# A nanobody against the helical face of FliS

A protein surface that mixes greasy and polar side chains poses a chemical problem. A binder profits from covering the hydrocarbon, but each polar group it buries gives up water and needs a new hydrogen-bond partner. The flagellar secretion chaperone FliS from Desulfobulbaceae presents such a surface, with leucine, methionine and aromatic residues lying on helices beside aspartate and glutamine.

Target sequence: MNGYTNNYLANQVNTASPEQLMLMLYDGAVRFAALAIKAIEENDPEKRATYINKTYAILSEFSATLDYDQDAQLAENLDALYSYMQQQLMNASLKNDPEPVKEVKTMLSDLRQTWAQAIEQNKQEQQPVQEVNGTTRGKHEHHPLAVAM

Starting nanobody: QVQLVESGGGPVEAGGSLRLSCAASGRTFLILGMAWFRQAPGKEREFLSVLIELINSTSIADSVKGRFTMSRDPAKITVYLQMNGLKPEDTAVYYCAARGYGTGGNPSDPGGYTDWGQGTQVTVSS

Co-folded model of the target and the binder:
């Protein structure tokens, strides 16, 4: 774990599900991106570097935890997405420009919402299999949560 | 940028079926969602369906629910629109569109889509 999360996650890991830990990391990354935007707008290069680096480190953790054995193609796509966001963070730092960070912040928010939907889908699939009206989802598809966590 | 190519349009008799395809290429890792729209002559573009790529979740517009189904090929960045029970009023140019992460907004709003295909004509005869 990076330094941002050591104390906070240690307490939450004992009580939180892996899914909740992932969402908490996204919430942290969104907050750090917001603080980086503020630092750029205030012309504070020390805070800019601090919060861009913290956002960057969370994205590095997301890349490092990808499980390519579950679904290599999805893992590659997620790694490319995380790397793109990291490149945008570096561009923002180099140009002292908040717009690439605003893009990253919105991308992280969209991803968080998408993962929240995946978490809800996964709960429905883990219930006992029953014959109900409509289609029961089969076991032939790898879940994206297993790749990303 | 992402490039989108639709196919599968053409003439069909009322009551018939067509399956449209949209293949995506380029920086496809940026795609959050793929959507189908249509535009009849003299009308604005109408939202039909959207699929969220990461989680394979679909939504269908009420106007075509029960007749149209959106799906994807899990091995490719390709989405499909299965159209059943076609009516003359379904005659339109059908467009595939992509929206990226970071664009926000209502998925039914065409303004939230940054990449569009050329369109494929569907003509339903009586």
């Amino acid at each position: 774990m990076n330094g941002y999360t050591n104390n906070y996650l240690a307490n939450q890991v004992n009580t939180a599900s892996p899914e909740q830990l992932m969402l908490m990391l996204y919430d942290g990354a969104v907050r750090f991106a917001a603080l980086a935007i503020k630092a750029i707008e205030e012309n504070d290069p020390e805070k800019r570097a601090t919060y861009i680096n913290k956002t960057y480190a969370i994205l590095s953790e997301f890349s490092a935890t990808l499980d390519y054995d579950q679904d290599a193609q999805l893992a590659e796509n997620l790694d490319a997405l995380y790397s793109y966001m990291q490149q945008q963070l570096m561009n923002a730092s180099l140009k002292n420009d908040p717009e690439p960070v605003k893009e990253v912040k919105t991308m992280l928010s969209d991803l968080r919402q998408t993962w929240a939907q995946a978490i809800e889908q996964n709960k429905q699939e883990q219930q006992p299999v029953q014959e109900v009206n409509g289609t029961t989802r089969g076991k032939h598809e790898h879940h994206p949560l297993a790749v990303a966590m | 940028q992402v490039q989108l190519v639709e196919s599968g349009g053409g003439p069909v008799e009322a009551g018939g079926s067509l399956r449209l395809s949209c293949a995506a290429s380029g920086r496809t890792f940026l795609i959050l969602g793929m959507a189908w729209f249509r535009q009849a002559p003299g009308k604005e573009r109408e939202f039909l369906s959207v699929l969220i790529e990461l989680i394979n979740s679909t939504s269908i517009a009420d106007s075509v629910k029960g007749r149209f189904t959106m799906s994807r090929d899990p091995a490719k960045i390709t989405v499909y629109l299965q159209m059943n029970g076609l009516k003359p009023e379904d005659t339109a140019v059908y467009y595939c569109a992509a929206r990226g992460y970071g664009t926000g907004g209502n998925p039914s709003d065409p303004g939230g889509y940054t990449d569009w295909g050329q369109g494929t004509q569907v003509t339903v005869s009586s």

All structures and changes in binding described here were predicted by computation, and none was observed experimentally. Residues are numbered sequentially along each chain, not by an antibody scheme.

The nanobody began with all three binding loops engaged. CDR1 lay mainly against the target's A80, L81 and Y84, CDR2 around its T114, and CDR3 over its L81, M107, D110 and L111. Each mutant was built on, and compared with, the best design up to that point, called the working design.

## CDR2 and the helix around the target's T114

The first mutant, S57I, replaced a binder serine that had no steady contact with FliS. It was predicted to bind more weakly and was set aside. The isoleucine reached the target's Q121, and the binder's I55 picked up the target's W115. Hydrocarbon laid against a polar glutamine may have offered too little to pay for losing the hydroxyl.

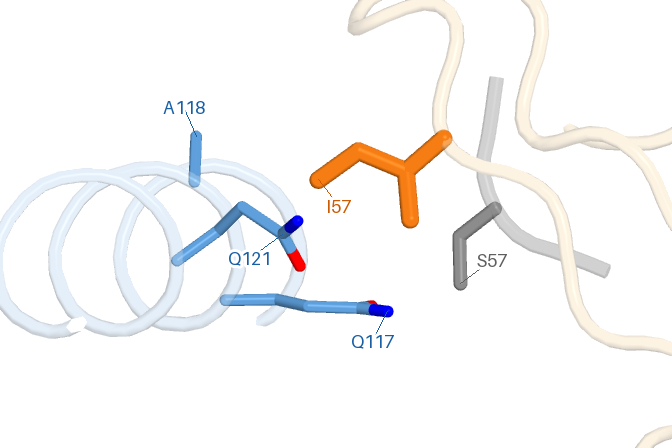
S57I near the target's Q117, A118 and Q121, with the old side chain gray, the new one orange and target residues blue. The close-ups each come from a single predicted structure, whose polar contacts are dashed; only those that persist from model to model count as bonds in the text.

I55V shortened a binder side chain that rested on the target's T114, Q117, A118 and P144. Predicted affinity was lower. Valine kept T114 and P144 and met W115, but let go of Q117 and A118, suggesting that isoleucine's extra carbon helped it span this stretch of helix.

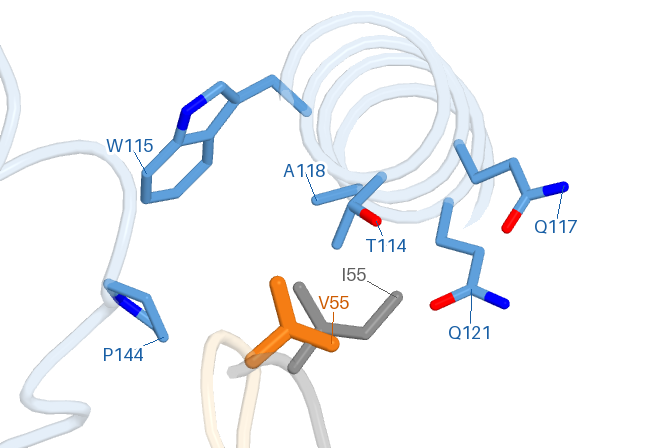
I55V with the target's T114, W115, Q117, A118, Q121 and P144.

I52F put an aromatic ring where the binder's isoleucine only grazed the target's T114 and Q117. The result was a large predicted loss, and the model could not place the nanobody reliably. The ring may have crowded the loop, but there were no dependable contacts from which to judge.

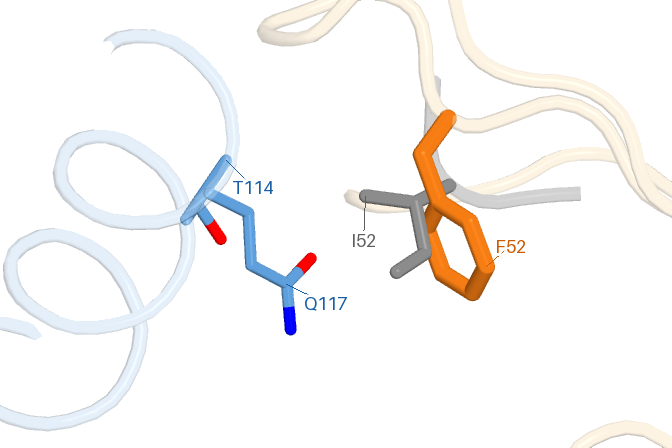
I52F beside the target's T114 and Q117.

## CDR1 and the patch around the target's Y84

L30W enlarged a binder leucine whose only partner was the target's Y84. This mutant outperformed the starting nanobody in silico and became the working design. Tryptophan held Y84 and extended to L81 and M107, so its broad ring probably covered hydrophobic surface beyond leucine's reach. Elsewhere, the binder's F29 left Y84 and its L54 gained the target's L74.

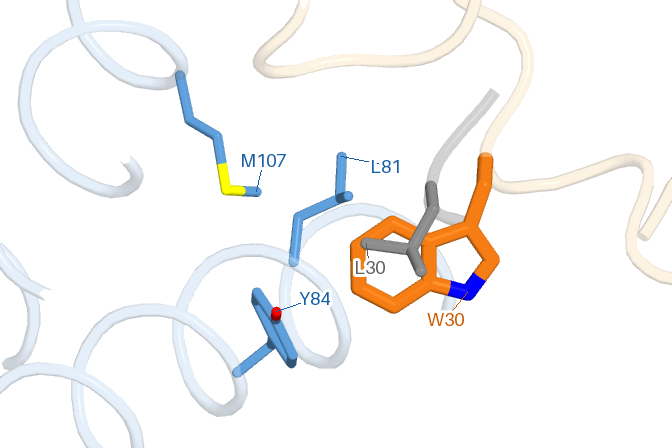
L30W with the target's L81, Y84 and M107.

## CDR2 at the glutamine edge

S57I was tried again with W30 in place, where the binder's serine now hydrogen-bonded to the target's Q117 and Q121. The model rated the mutant less likely to bind. Isoleucine touched both glutamines but could hydrogen-bond to neither, a plausible cost. The binder's L54 also lost the target's L74.

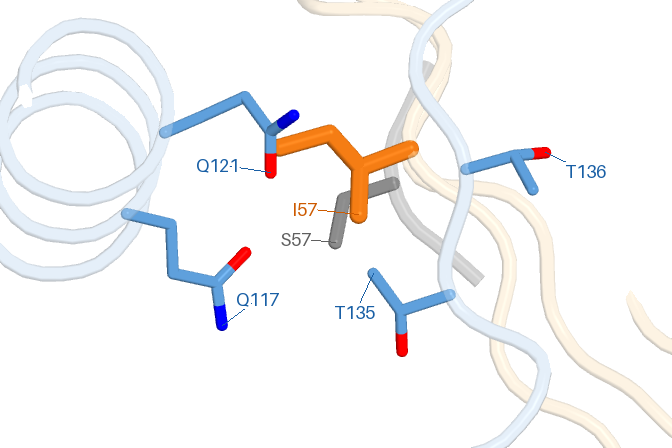
S57I with the target's Q117, Q121, T135 and T136.

S57K exchanged that same hydrogen-bonding serine for a long, charged side chain. It brought a predicted gain, and K57 joined W30 in the working design. Lysine hydrogen-bonded to the target's Q117 and lay against both Q117 and Q121, apparently combining a carbon chain for packing with a polar tip. The L74 contact disappeared here too, so its loss was unlikely to explain the isoleucine result.

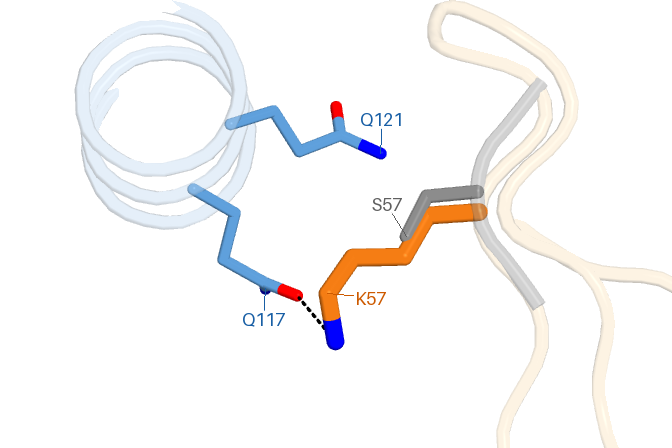
S57K beside the target's Q117 and Q121.

I55V was then made in this background, where the binder's isoleucine contacted the target's T114, Q117 and A118. Predicted affinity fell sharply, and no trustworthy binding arrangement emerged. The direction matched the earlier valine mutant, although the greater size of the loss had no visible structural explanation.

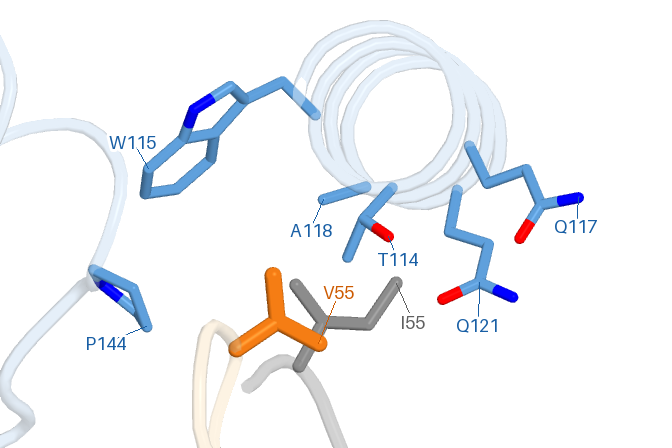
I55V with the target's T114, W115, Q117, A118, Q121 and P144.

## CDR3 and the surface around the target's M107

G33N/Y101W changed two binder positions together. G33 in CDR1 had no steady target contact, while Y101 in CDR3 sat on the target's L81, M107 and L111. The mutant was predicted to bind more tightly, and both changes were carried forward.

Tryptophan kept tyrosine's partners and added the target's D110 and T114, and the backbone of the binder's T103 formed a hydrogen bond to D110. The binder's K57 stopped packing against Q117 but kept its hydrogen bond, and N33 made no steady contact. The larger ring was the more visible difference, but this mutant could not apportion credit between the changes.

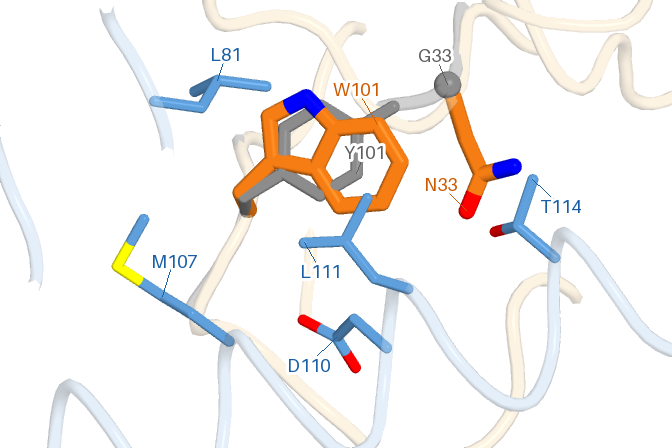
Y101W and G33N, with the target's L81, M107, D110, L111 and T114.

K57I/W101Y replaced the binder lysine that bonded to the target's Q117 and touched Q121, along with the tryptophan that covered its L81, M107, D110, L111 and T114. The pair underperformed in silico. Isoleucine retained only Q121, tyrosine gave up T114, and the binder's T103 lost its bond to D110. Either change might have been responsible.

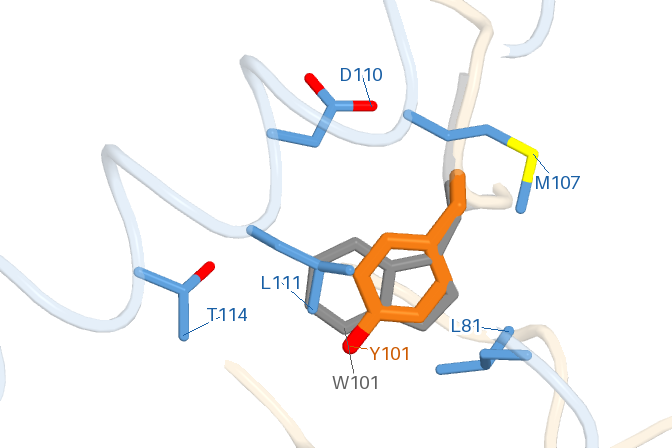
W101Y with the target's L81, M107, D110, L111 and T114.

## The flanking loops, CDR2 and CDR1

I55V/K57I altered the binder's I55, then on the target's T114, Q117, A118 and P144, and its K57, on Q117 and Q121. Predicted affinity was about the same, and the working design stayed as it was. Valine contacted T114, W115, A118 and P144, while the new isoleucine covered Q117, A118 and Q121. The binder's I52 gained T114, and its T103 lost the bond to D110. Isoleucine at 57 may have covered what valine left bare, so that the two changes compensated for each other.

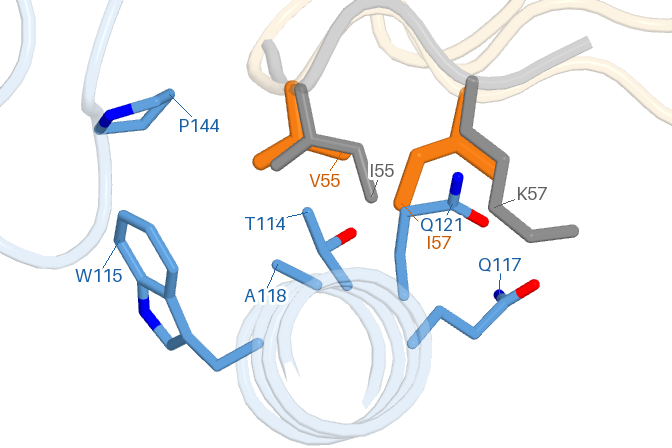
I55V and K57I with the target's T114, W115, Q117, A118, Q121 and P144.

L32F enlarged a binder leucine in CDR1 that leaned on the target's D110. The mutant was predicted to bind much more weakly. The nanobody shifted on the target, phenylalanine found no steady partner, and the binder's T103 no longer bonded to D110. The ring probably did not fit the space that leucine had occupied.

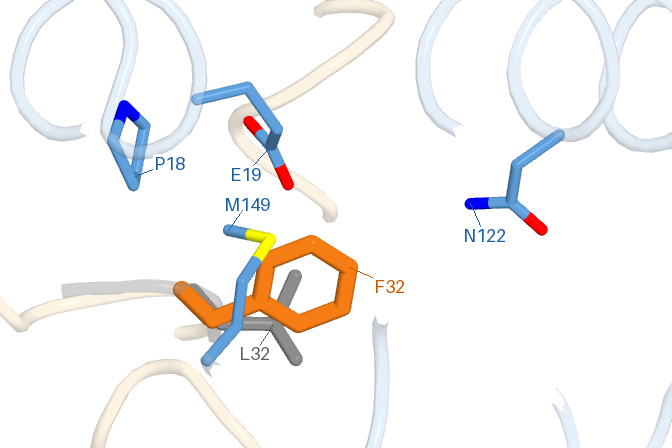
L32F, with the old binder laid onto the new pose and the target's P18, E19, N122 and M149 drawn.

K57I, made alone, replaced the binder lysine that hydrogen-bonded to the target's Q117 and touched Q121. A predicted loss followed. Isoleucine rested on A118 and Q121 without that bond. Other contacts were rearranged: the binder's I52 gained the target's T114 and Q117, its L54 traded T114 and W115 for L74, and its F29 left N77. Together with the S57I mutants, this suggested a preference for a polar group at 57, at least while position 55 held isoleucine.

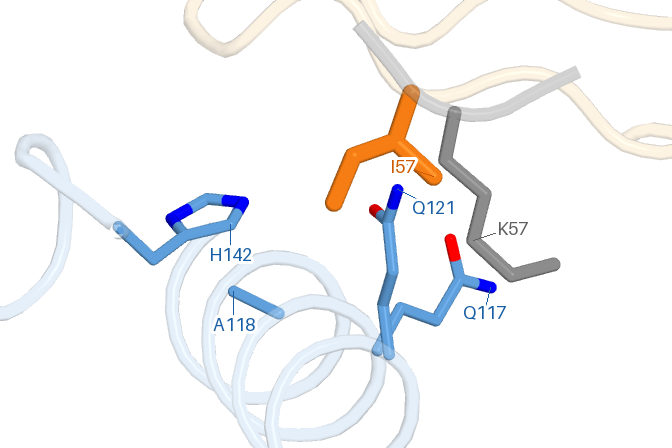
K57I with the target's Q117, A118, Q121 and H142.

## CDR3, the target's D110 and neighboring CDR2

W101Y, on its own, restored tyrosine where the binder's tryptophan spanned the target's L81, M107, D110, L111 and T114. Predicted binding was essentially unchanged, and W101 was retained. Tyrosine held all of these except T114, which the binder's I52 picked up. The binder's T103 lost its bond to D110, and its K57 left Q121.

Tryptophan's extra contacts therefore seemed dispensable. Because this mutant still carried N33, it raised the possibility that G33N had contributed to the earlier predicted gain, in a way the contacts did not explain.

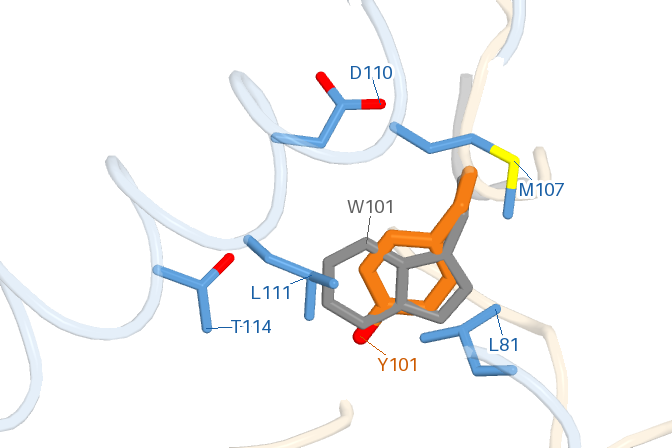
W101Y with the target's L81, M107, D110, L111 and T114.

I55V/W101Y paired that reversion with shortening of the binder's I55, which lay on the target's T114, Q117, A118 and P144. By the model, this mutant was far less likely to bind. Valine exchanged Q117 for W115, and tyrosine again released T114. As before, the binder's I52 gained T114 and its T103 lost the D110 bond. Since W101Y alone had been neutral, valine or its combination with tyrosine was the likely cause.

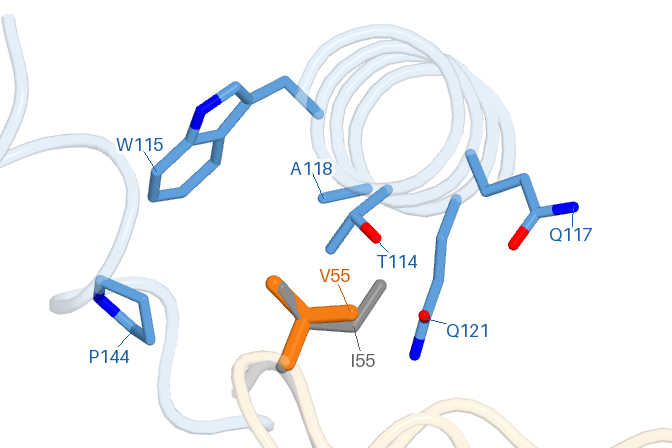
I55V with the target's T114, W115, Q117, A118, Q121 and P144.

G102S added a side chain to a binder glycine whose backbone hydrogen-bonded to the target's D110. Predicted affinity was much lower. Serine merely brushed the target's E103, T106 and M107, and the backbone bonds from both binder positions 102 and 103 to D110 vanished. Glycine probably allowed a close approach or backbone shape that serine could not. The bond from 102 looked the more important, since mutants with unchanged predictions had also lost the one from 103.

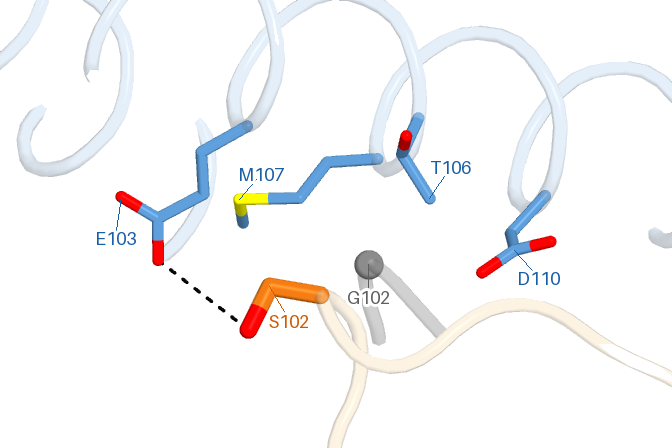
G102S with the target's E103, T106, M107 and D110.

E53W replaced a binder glutamate in CDR2 that had no steady target contact. The mutant performed about equally in silico and was not kept. Tryptophan found no lasting partner either, though the binder's F29 gained the target's L81. Added bulk presumably achieved little where it did not reach FliS.

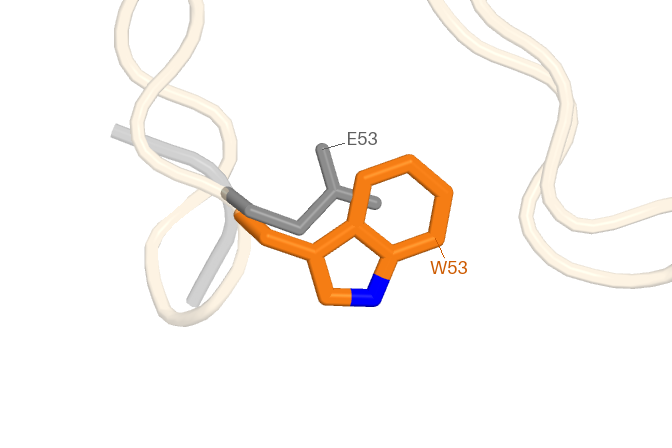
E53W, with no target residue close enough to be drawn.

## The interface as a whole

The best design carried L30W/G33N/S57K/Y101W. It was predicted to bind far more tightly than the starting nanobody, and its interface was modelled with confidence.

Final nanobody: QVQLVESGGGPVEAGGSLRLSCAASGRTFWILNMAWFRQAPGKEREFLSVLIELINKTSIADSVKGRFTMSRDPAKITVYLQMNGLKPEDTAVYYCAARGWGTGGNPSDPGGYTDWGQGTQVTVSS

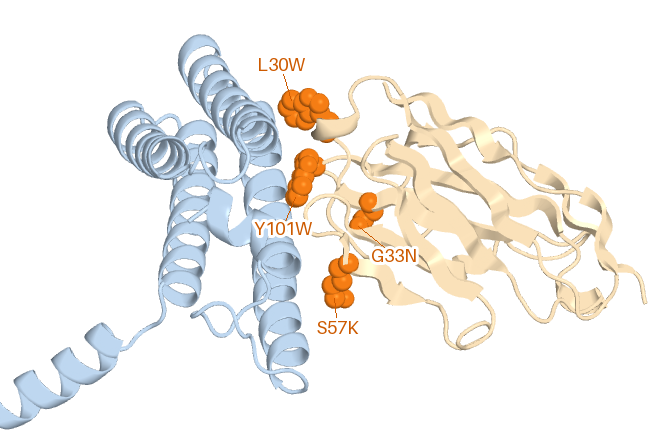
The whole final complex, with the target pale blue, the binder pale orange and side chains that differ from the start as orange spheres.

The predictions favored broad coverage of the target's hydrophobic surface: tryptophan at binder position 30 over L81 and Y84, and an aromatic ring at 101, either tryptophan or tyrosine, over L81, M107 and L111. In CDR2, the binder's L54, never varied, rested on the target's L78, T114 and W115, and isoleucine was preferred at 55 against T114, Q117, A118 and P144.

The target's polar groups were best met with polar partners. Its D110 accepted backbone hydrogen bonds from the binder's G102, T103 and G104, with glycine favored at 102, and its Q117 and Q121 suited lysine at binder position 57. N33 belonged to the best design, but its role remained uncertain.

The predictions argued against phenylalanine at binder positions 32 and 52, serine at 102, and either valine at 55 or isoleucine at 57 without the other. Larger side chains were most promising where there was both room for them and target surface within reach.